The target was UPF0235 protein SAMN02745775_101236 from Acetobacteraceae.

Target sequence: MNPPWRLRVDGVDLAVKAQPRAKRPAVGGLSPDGAAIRVAVAEVAEDGRANRAIGQALARVLGVAPSAVGLLQGGGSRQKVFRIAGDPAELVPKLEKLIA

Starting antibody Fv, with heavy (HC) and light (LC) chains each numbered sequentially: VH: EVQLVESGAEVKKPGASVKVSCKASGYTFTIAAMHWVRQAPGQRLEWMGWIYGNNDKTKYSQKFQDRVTITRDTSASTAYMELSSLRSEDTAIYYCARFDILYYGSSSGTNPDEKDYWGQGTLVTVSS VL: QSALTQPASVSGSPGQSITISCTGTSSDVENFRYVSWFQQHPGKAPKLMLYDVSKRPSGVSSRFSGSKSGNTASLTISGLQAEDEADYYCSSATSDLRVVFGGGTKLTVL

Backbone model:
Amino acid sequence: MNPPWRLRVDGVDLAVKAQPRAKRPAVGGLSPDGAAIRVAVAEVAEDGRANRAIGQALARVLGVAPSAVGLLQGGGSRQKVFRIAGDPAELVPKLEKLIA
Amino acid sequence: EVQLVESGAEVKKPGASVKVSCKASGYTFTIAAMHWVRQAPGQRLEWMGWIYGNNDKTKYSQKFQDRVTITRDTSASTAYMELSSLRSEDTAIYYCARFDILYYGSSSGTNPDEKDYWGQGTLVTVSS
Amino acid sequence: QSALTQPASVSGSPGQSITISCTGTSSDVENFRYVSWFQQHPGKAPKLMLYDVSKRPSGVSSRFSGSKSGNTASLTISGLQAEDEADYYCSSATSDLRVVFGGGTKLTVL
């Protein structure tokens, strides 16, 4: 099965299934169709708050600066793509742990 | 819209160094690496290296690694390429570029619309 | 040196289809993970025409298509037009994420 991310020369594009207003914030696990990593945040899905919270949560678990994580698409959708700047050789092992 | 604007043309003597700047606008500078690519007159494109947008980590072509230094100033949204010990064969147009499209591998969940962005090119002439 | 080999030139007549090949010549690129193709007109910066072997950016004509078989990728231009006359470069990356360009192919439209 193909992973929910695409490797770039300068980073990784990561498919995310968002769960705003979650009681238990968390990062990890595959969506049911295997196409995304699940990210749950407490923030509401308005004014970009959930998107910023997801980006911060991804930065924390991946050990990168928050500025290295940006939303590429899906701003108003639970299915999103985030771009993570960095060396794929350092990022991929961390991403694999999130879906293990 | 996204723009990459490079510094002006330079004339240098053999043995000198040149530093070309590339100012980015229209996107968040820190989410994409900046590449440097040169092209000598009538010749092929040559990739020189890149720098990450959010830190000082670099990757260099083996051909240039002993002479090239790529740096950045995030507060100015600007990348720099410095080439030292210039020779006449270093006469070329030097491009900065954002490559969002040089992917490898397969993905089950991502397929963004991708686009490249290039500076206008900086002619560096090395002559005695 | 380039780890990607392209023919130096190809030619075709308006309305025909032509194909430009790109072959990986080192172990780092022999099993292409992806290939991008750039078009370059004289005096201009390159422009991305295809990425990830066969995907087109928005605004690129469907006359441009791509494929890969083994360690050889192909760019096909159908319905050849005068403005397609340009240099074409394939590009990929080594396993340690260095970018490589092919030597380029001059397309002439006769």
């Amino acid at each position: 099965m193909n992973p929910p991310w695409r490797l770039r020369v300068d980073g990784v594009d990561l498919a995310v299934k968002a769960q705003p207003r979650a009681k238990r914030p968390a990062v990890g696990g595959l969506s049911p169709d295997g196409a995304a990593i699940r990210v749950a945040v407490a923030e509401v899905a308005e004014d970009g708050r959930a998107n910023r919270a997801i980006g911060q949560a991804l930065a924390r678990v991946l050990g990168v600066a928050p500025s290295a994580v940006g939303l590429l698409q899906g701003g108003g959708s639970r299915q999103k793509v985030f771009r993570i700047a960095g060396d794929p050789a350092e990022l991929v092992p961390k991403l694999e742990k999130l879906i293990a | 819209e996204v723009q990459l604007v490079e510094s002006g043309a330079e004339v240098k003597k053999p043995g000198a160094s040149v530093k070309v700047s590339c100012k980015a606008s229209g996107y968040t500078f820190t989410i994409a690496a900046m590449h440097w690519v040169r092209q000598a007159p009538g010749q092929r494109l040559e990739w020189m290296g890149w720098i990450y947008g959010n830190n000082d980590k670099t990757k260099y072509s083996q051909k240039f690694q002993d002479r090239v230094t790529i740096t950045r100033d995030t507060s100015a949204s600007t990348a720099y390429m410095e080439l030292s010990s210039l020779r006449s064969e270093d006469t070329a147009i030097y491009y900065c570029a954002r490559f969002d499209i040089l992917y490898y591998g397969s993905s089950s969940g991502t397929n963004p619309d991708e686009k490249d962005y290039w500076g206008q090119g900086t002619l560096v002439t090395v002559s005695s | 040196q380039s780890a990607l080999t392209q023919p130096a030139s190809v030619s075709g007549s308006p309305g025909q289809s032509i194909t430009i090949s790109c072959t990986g010549t080192s172990s780092d690129v022999e099993n292409f993970r992806y290939v991008s193709w750039f078009q370059q007109h004289p005096g201009k910066a390159p422009k991305l025409m295809l990425y990830d072997v066969s995907k087109r950016p928005s605004g690129v004509s469907s006359r441009f298509s791509g494929s890969k078989s083994g360690n050889t990728a192909s760019l096909t231009i159908s319905g050849l037009q005068a403005e397609d006359e340009a240099d074409y470069y394939c590009s990929s990356a080594t396993s340690d994420l260095r970018v490589v360009f092919g030597g380029g192919t001059k397309l002439t439209v006769l």

All structures and effects on binding were computed, not measured.

## Candidate 1: HC R98E

HC R98E was predicted to weaken binding relative to the starting design, which remained the reference. The edit reversed a charge at the base of CDR-H3, but neither design had a reliable pose, so no contact could explain the result.

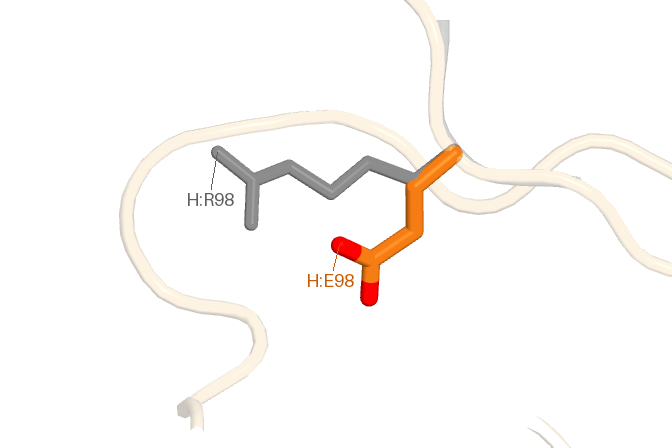
HC R98E, with the old binder overlaid on the new pose and no target residue near enough to draw; close-ups show old side chains gray, new ones orange and target residues blue. Each close-up shows one of several predicted models, with close polar atoms joined by dashes; the description keeps to bonds found in a majority of the models.

## Candidate 2: HC Y104D

With HC Y104D, binding was expected to be comparable, and the reference was retained. Exchanging an aromatic ring for a carboxylate in CDR-H3 left the pose unresolved.

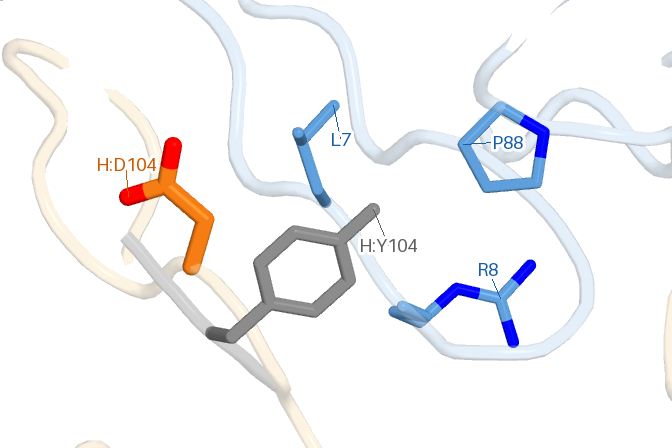
HC Y104D with target Leu7, Arg8 and Pro88.

## Candidate 3: HC F29S and Y104F

This candidate combined HC F29S and Y104F. The pair hurt predicted binding and was discarded. CDR-H1 lost a ring and CDR-H3 a hydroxyl, but the pose remained too uncertain to interpret either change.

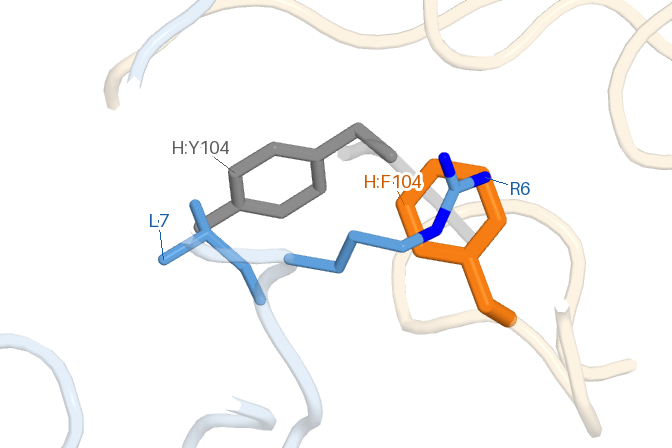
HC Y104F with target Arg6 and Leu7, the old binder overlaid on the new pose.

## Candidate 4: LC L97R

LC L97R was predicted to strengthen binding greatly and became the reference. A defined pose emerged, in which this CDR-L3 arginine formed a salt bridge with target Asp87, hydrogen-bonded to the Val9 backbone and lay against Val9 and Pro88. Its long, charged side chain apparently tied two target loops to the antibody through polar bonds unavailable to leucine.

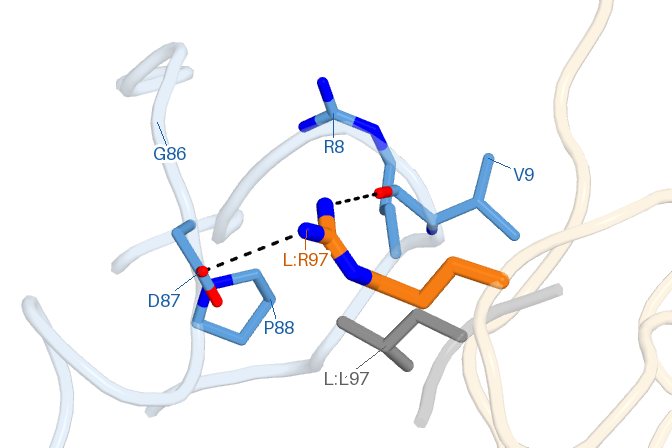
LC L97R with target Arg8, Val9, Gly86, Asp87 and Pro88.

## Candidate 5: HC I31L and P112V

With HC I31L and P112V, binding was expected to be better, and both were carried forward. In CDR-H1, Ile31 had only grazed the target, whereas HC Leu31 settled against target Ala68, Val69 and Gly70. In CDR-H3, Val112 kept proline's contact with target Leu72 and added Val81. Elsewhere, HC Asn111 gained a hydrogen bond to target Gln73, and HC Glu114 a salt bridge with target Arg8. Closer nonpolar packing plausibly helped, although the edits were not separated.

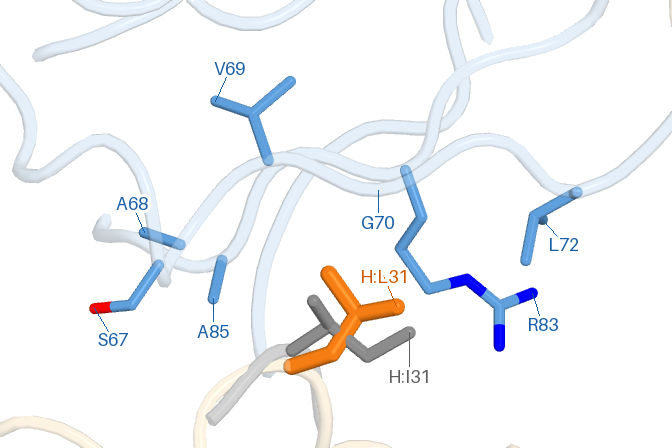
HC I31L with target Ser67 to Gly70, Leu72, Arg83 and Ala85.

## Candidate 6: HC A32Y and G109F

HC A32Y and G109F were introduced together. They improved predicted binding and entered the reference. HC Ala32 had scarcely reached target Asp10, while the tyrosine rested against target Arg83. HC Gly109 had lacked a stable contact, while the phenylalanine covered target Pro4 to Arg6, Asp13 to Ala15 and Val81. The added surface may have outweighed a lost salt bridge between HC Asp100 and target Arg8, but neither ring could be credited individually.

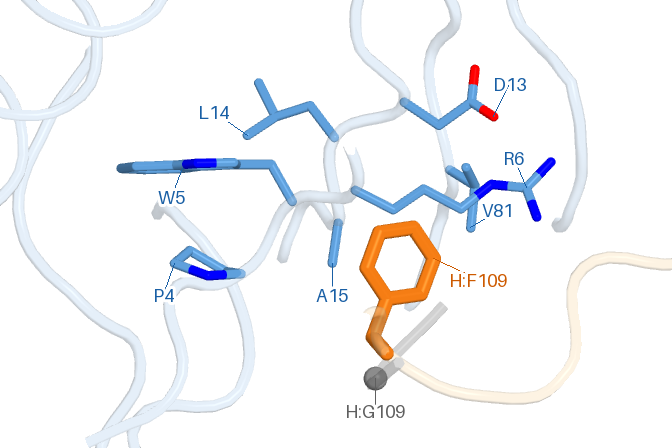
HC G109F with target Pro4 to Arg6, Asp13 to Ala15 and Val81.

## Candidate 7: HC T30M and E114W

HC T30M with E114W was predicted to weaken binding, and the reference stood. HC Met30 still touched target Ser67 but lacked threonine's hydrogen bond to its backbone. HC Trp114 lay against target Arg6 and Arg8 but gave up glutamate's salt bridge with Arg6. Nonpolar bulk seemed a poor exchange for these polar bonds.

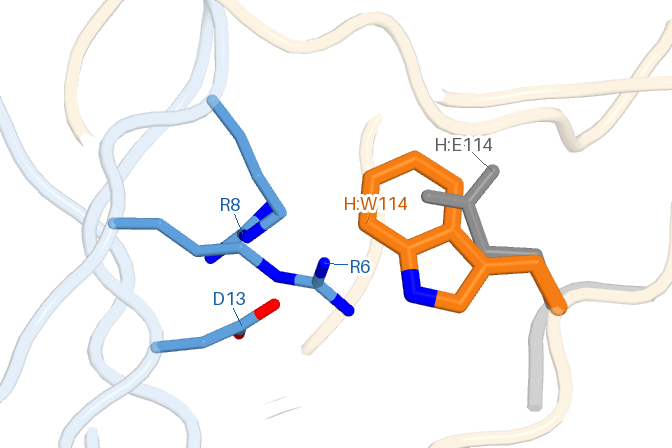
HC E114W with target Arg6, Arg8 and Asp13.

## Candidate 8: HC Y103E and LC R97I

With HC Y103E and LC R97I, binding was expected to be far poorer, and neither was kept. HC Glu103 preserved the backbone hydrogen bond with target Leu7 but lost tyrosine's packing against Val9 and Pro88. LC Ile97 retained only contact with target Val9, forfeiting the hydrogen bond and the Asp87 salt bridge. Both edits thus stripped contacts from the same patch.

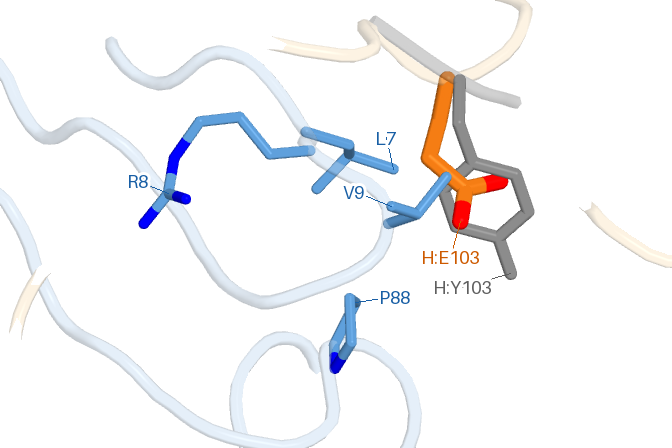
HC Y103E with target Leu7, Arg8, Val9 and Pro88.

## Candidate 9: HC A33Y and Y103W

This candidate carried HC A33Y and Y103W. They severely hurt predicted binding and were dropped. HC Tyr33 remained against target Asp10 and added Val9, while HC Trp103 lost Val9. HC Thr30 and Leu31 also left target Ser67 and Ala68, respectively. Despite new hydrogen bonds elsewhere, the larger residues may have displaced CDR-H1.

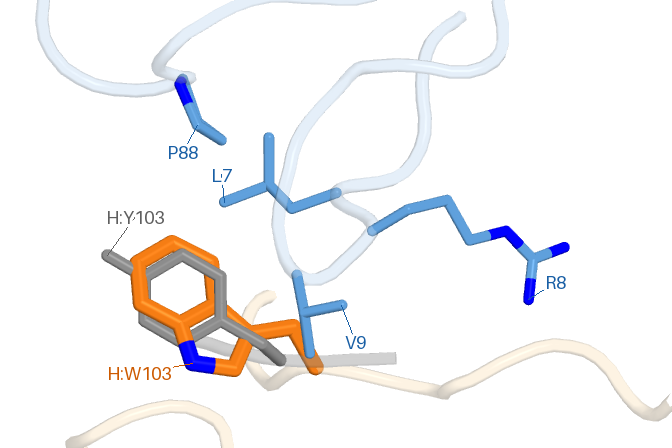
HC Y103W with target Leu7, Arg8, Val9 and Pro88.

## Candidate 10: HC L31D and S107Q

HC L31D with S107Q was predicted to weaken binding sharply and was rejected. HC Asp31 made a backbone hydrogen bond to target Arg83 but lost all of leucine's packing, suggesting that this patch suited a carboxylate poorly. HC Gln107 had no stable contact, where serine had brushed the target's N-terminus. The salt bridge from HC Asp100 to target Arg83 also disappeared.

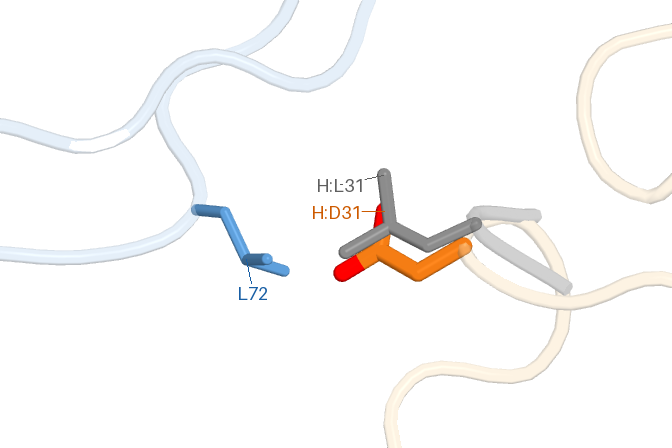
HC L31D with target Leu72, the old binder overlaid on the new pose.

## Candidate 11: HC L31F and LC R97S

With HC L31F and LC R97S, binding was expected to be much poorer, so the reference was unchanged. HC Phe31 kept target Val69 and Gly70 but lost Ala68 and Arg83, and HC Thr30 detached from target Ser67. LC Ser97, short and neutral, touched only target Val9. Either edit could have contributed.

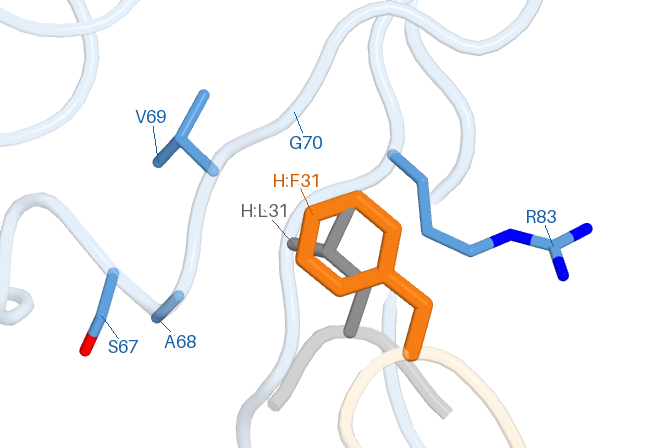
HC L31F with target Ser67 to Gly70 and Arg83.

## Candidate 12: LC R97G

LC R97G was examined alone. It greatly hurt predicted binding and was discarded. Glycine hardly reached target Val9, and arginine's salt bridge, hydrogen bond and packing were gone. HC Asp100 also approached the like-charged target Asp10. Removing this side chain thus sufficed for a large loss, supporting its role as an anchor.

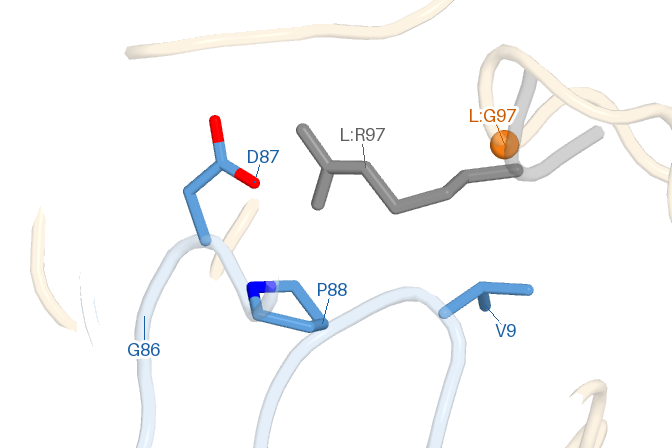
LC R97G with target Val9, Gly86, Asp87 and Pro88.

## Candidate 13: HC F109S

HC F109S was predicted to leave binding essentially unchanged and was not adopted. Serine abandoned the ring's broad patch and hydrogen-bonded to the backbone of target Ala35, while HC Thr110 moved onto target Trp5, Arg6 and Asp13. The loop apparently compensated, making the phenylalanine dispensable despite its extensive contacts.

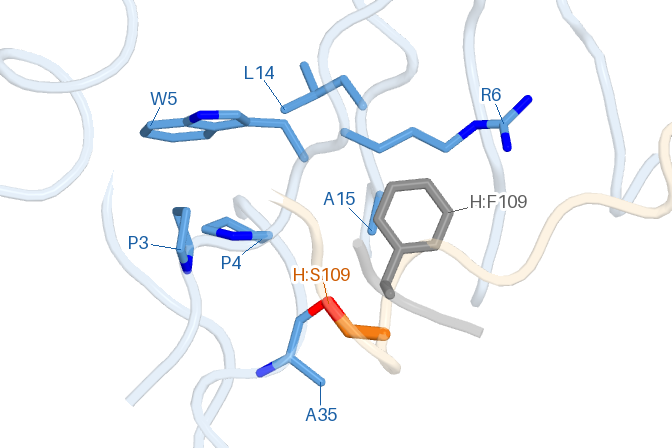
HC F109S with target Pro3 to Arg6, Leu14, Ala15 and Ala35.

## Candidate 14: HC Y104F and LC A93L

With HC Y104F and LC A93L, binding was expected to be poorer, and both were rejected. LC Leu93 pressed against target Val9, which alanine had only skimmed. HC Phe104, previously a marginal contact, took up the role of HC Tyr103 at target Leu7, Arg8 and Pro88, and HC Leu102 replaced Ile101 at target Val9. CDR-H3 had slipped by one residue, possibly into a less favorable register.

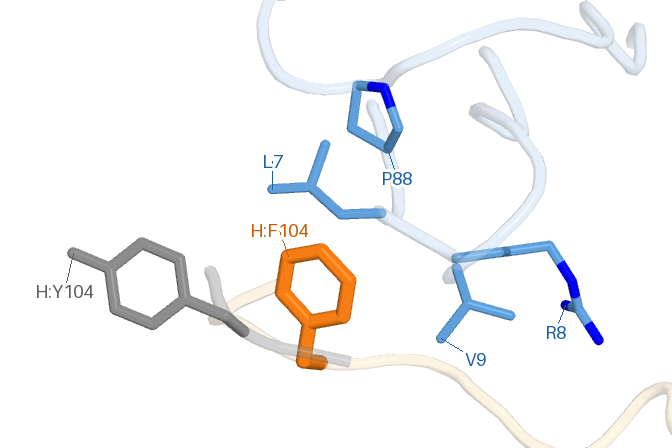
HC Y104F with target Leu7, Arg8, Val9 and Pro88.

## Candidate 15: HC L31F and N111D

This candidate paired HC L31F with N111D. They strongly hurt predicted binding and were not retained. HC Phe31 again lost target Ala68 and Arg83, and HC Asp111 lacked asparagine's backbone hydrogen bond to target Gln73. Because LC Arg97 remained, the result raised suspicion of the ring at HC position 31, without isolating it.

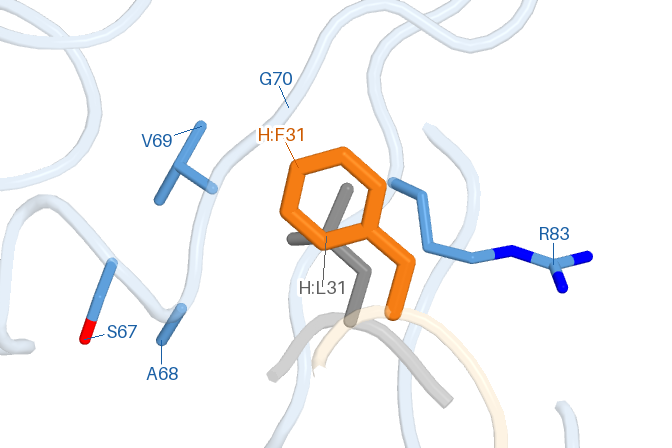
HC L31F with target Ser67 to Gly70 and Arg83.

## Candidate 16: HC E114D

HC E114D was predicted to leave binding about the same, and the reference stood. The shorter acid lost packing against target Arg6 but preserved the salt bridge, suggesting that charge mattered more than length.

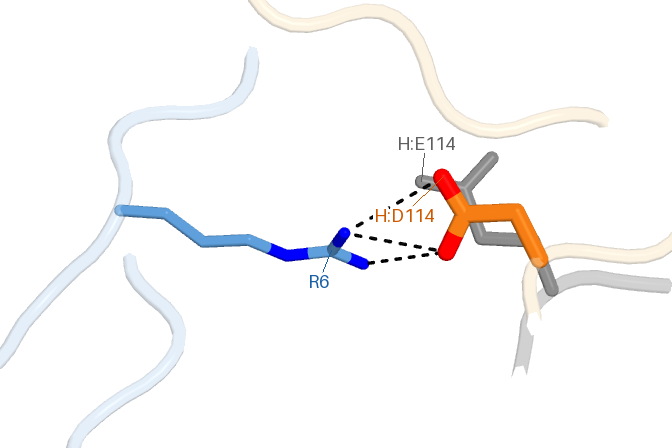
HC E114D with target Arg6.

## Candidate 17: HC S107A and LC R97K

With HC S107A and LC R97K, binding was expected to be far poorer, and neither was adopted. HC position 107 remained peripheral, making the lysine the likelier cause. LC Lys97 kept the salt bridge with target Asp87 and packing against Val9, but lost the Val9 hydrogen bond and packing against Asp87 and Pro88. Positive charge alone seemed unable to replace arginine's flat guanidinium group.

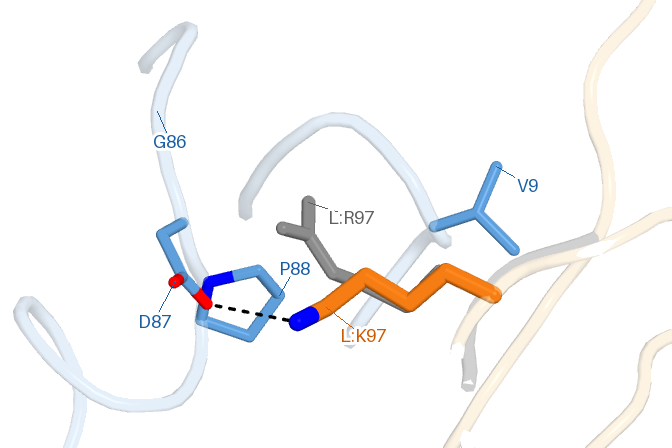
LC R97K with target Val9, Gly86, Asp87 and Pro88.

## Final design and target preferences

Candidate 6 was the best overall, carrying HC I31L, A32Y, G109F and P112V with LC L97R. It had a well-defined modelled interface and far stronger predicted binding than the starting design.

Final sequence: VH: EVQLVESGAEVKKPGASVKVSCKASGYTFTLYAMHWVRQAPGQRLEWMGWIYGNNDKTKYSQKFQDRVTITRDTSASTAYMELSSLRSEDTAIYYCARFDILYYGSSSFTNVDEKDYWGQGTLVTVSS VL: QSALTQPASVSGSPGQSITISCTGTSSDVENFRYVSWFQQHPGKAPKLMLYDVSKRPSGVSSRFSGSKSGNTASLTISGLQAEDEADYYCSSATSDRRVVFGGGTKLTVL

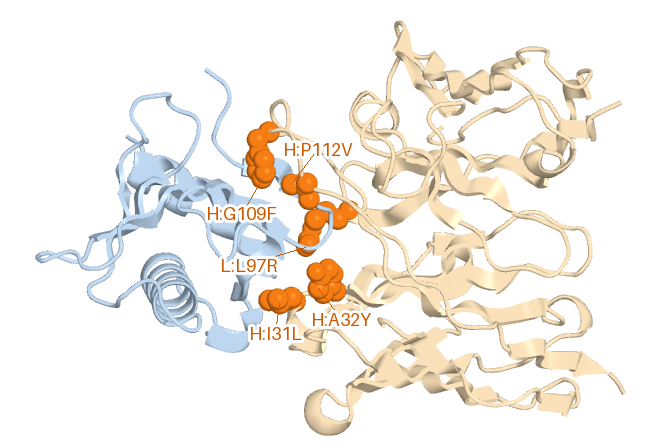
The final complex, with the target pale blue, the binder pale orange and side chains differing from the start as orange spheres.

Above all, the predictions favored arginine at LC position 97, linking target Val9 and Asp87. They also favored backbone pairing of HC Ile101 and Tyr103 with target Val9 and Leu7, and acids at HC positions 100 and 114 facing target Arg83 and Arg6. On less direct evidence, they favored a small hydrogen-bond donor at HC Thr30, aliphatic packing at HC Leu31 and Val112, and HC Tyr32 against target Arg83. HC position 109 accepted phenylalanine or serine.

The predictions disfavored every replacement of LC Arg97, even lysine. Phenylalanine or aspartate at HC position 31, added bulk at HC 33 or LC 93, and substitution of HC Tyr103 also accompanied weaker predicted binding, although each was tested only alongside another edit.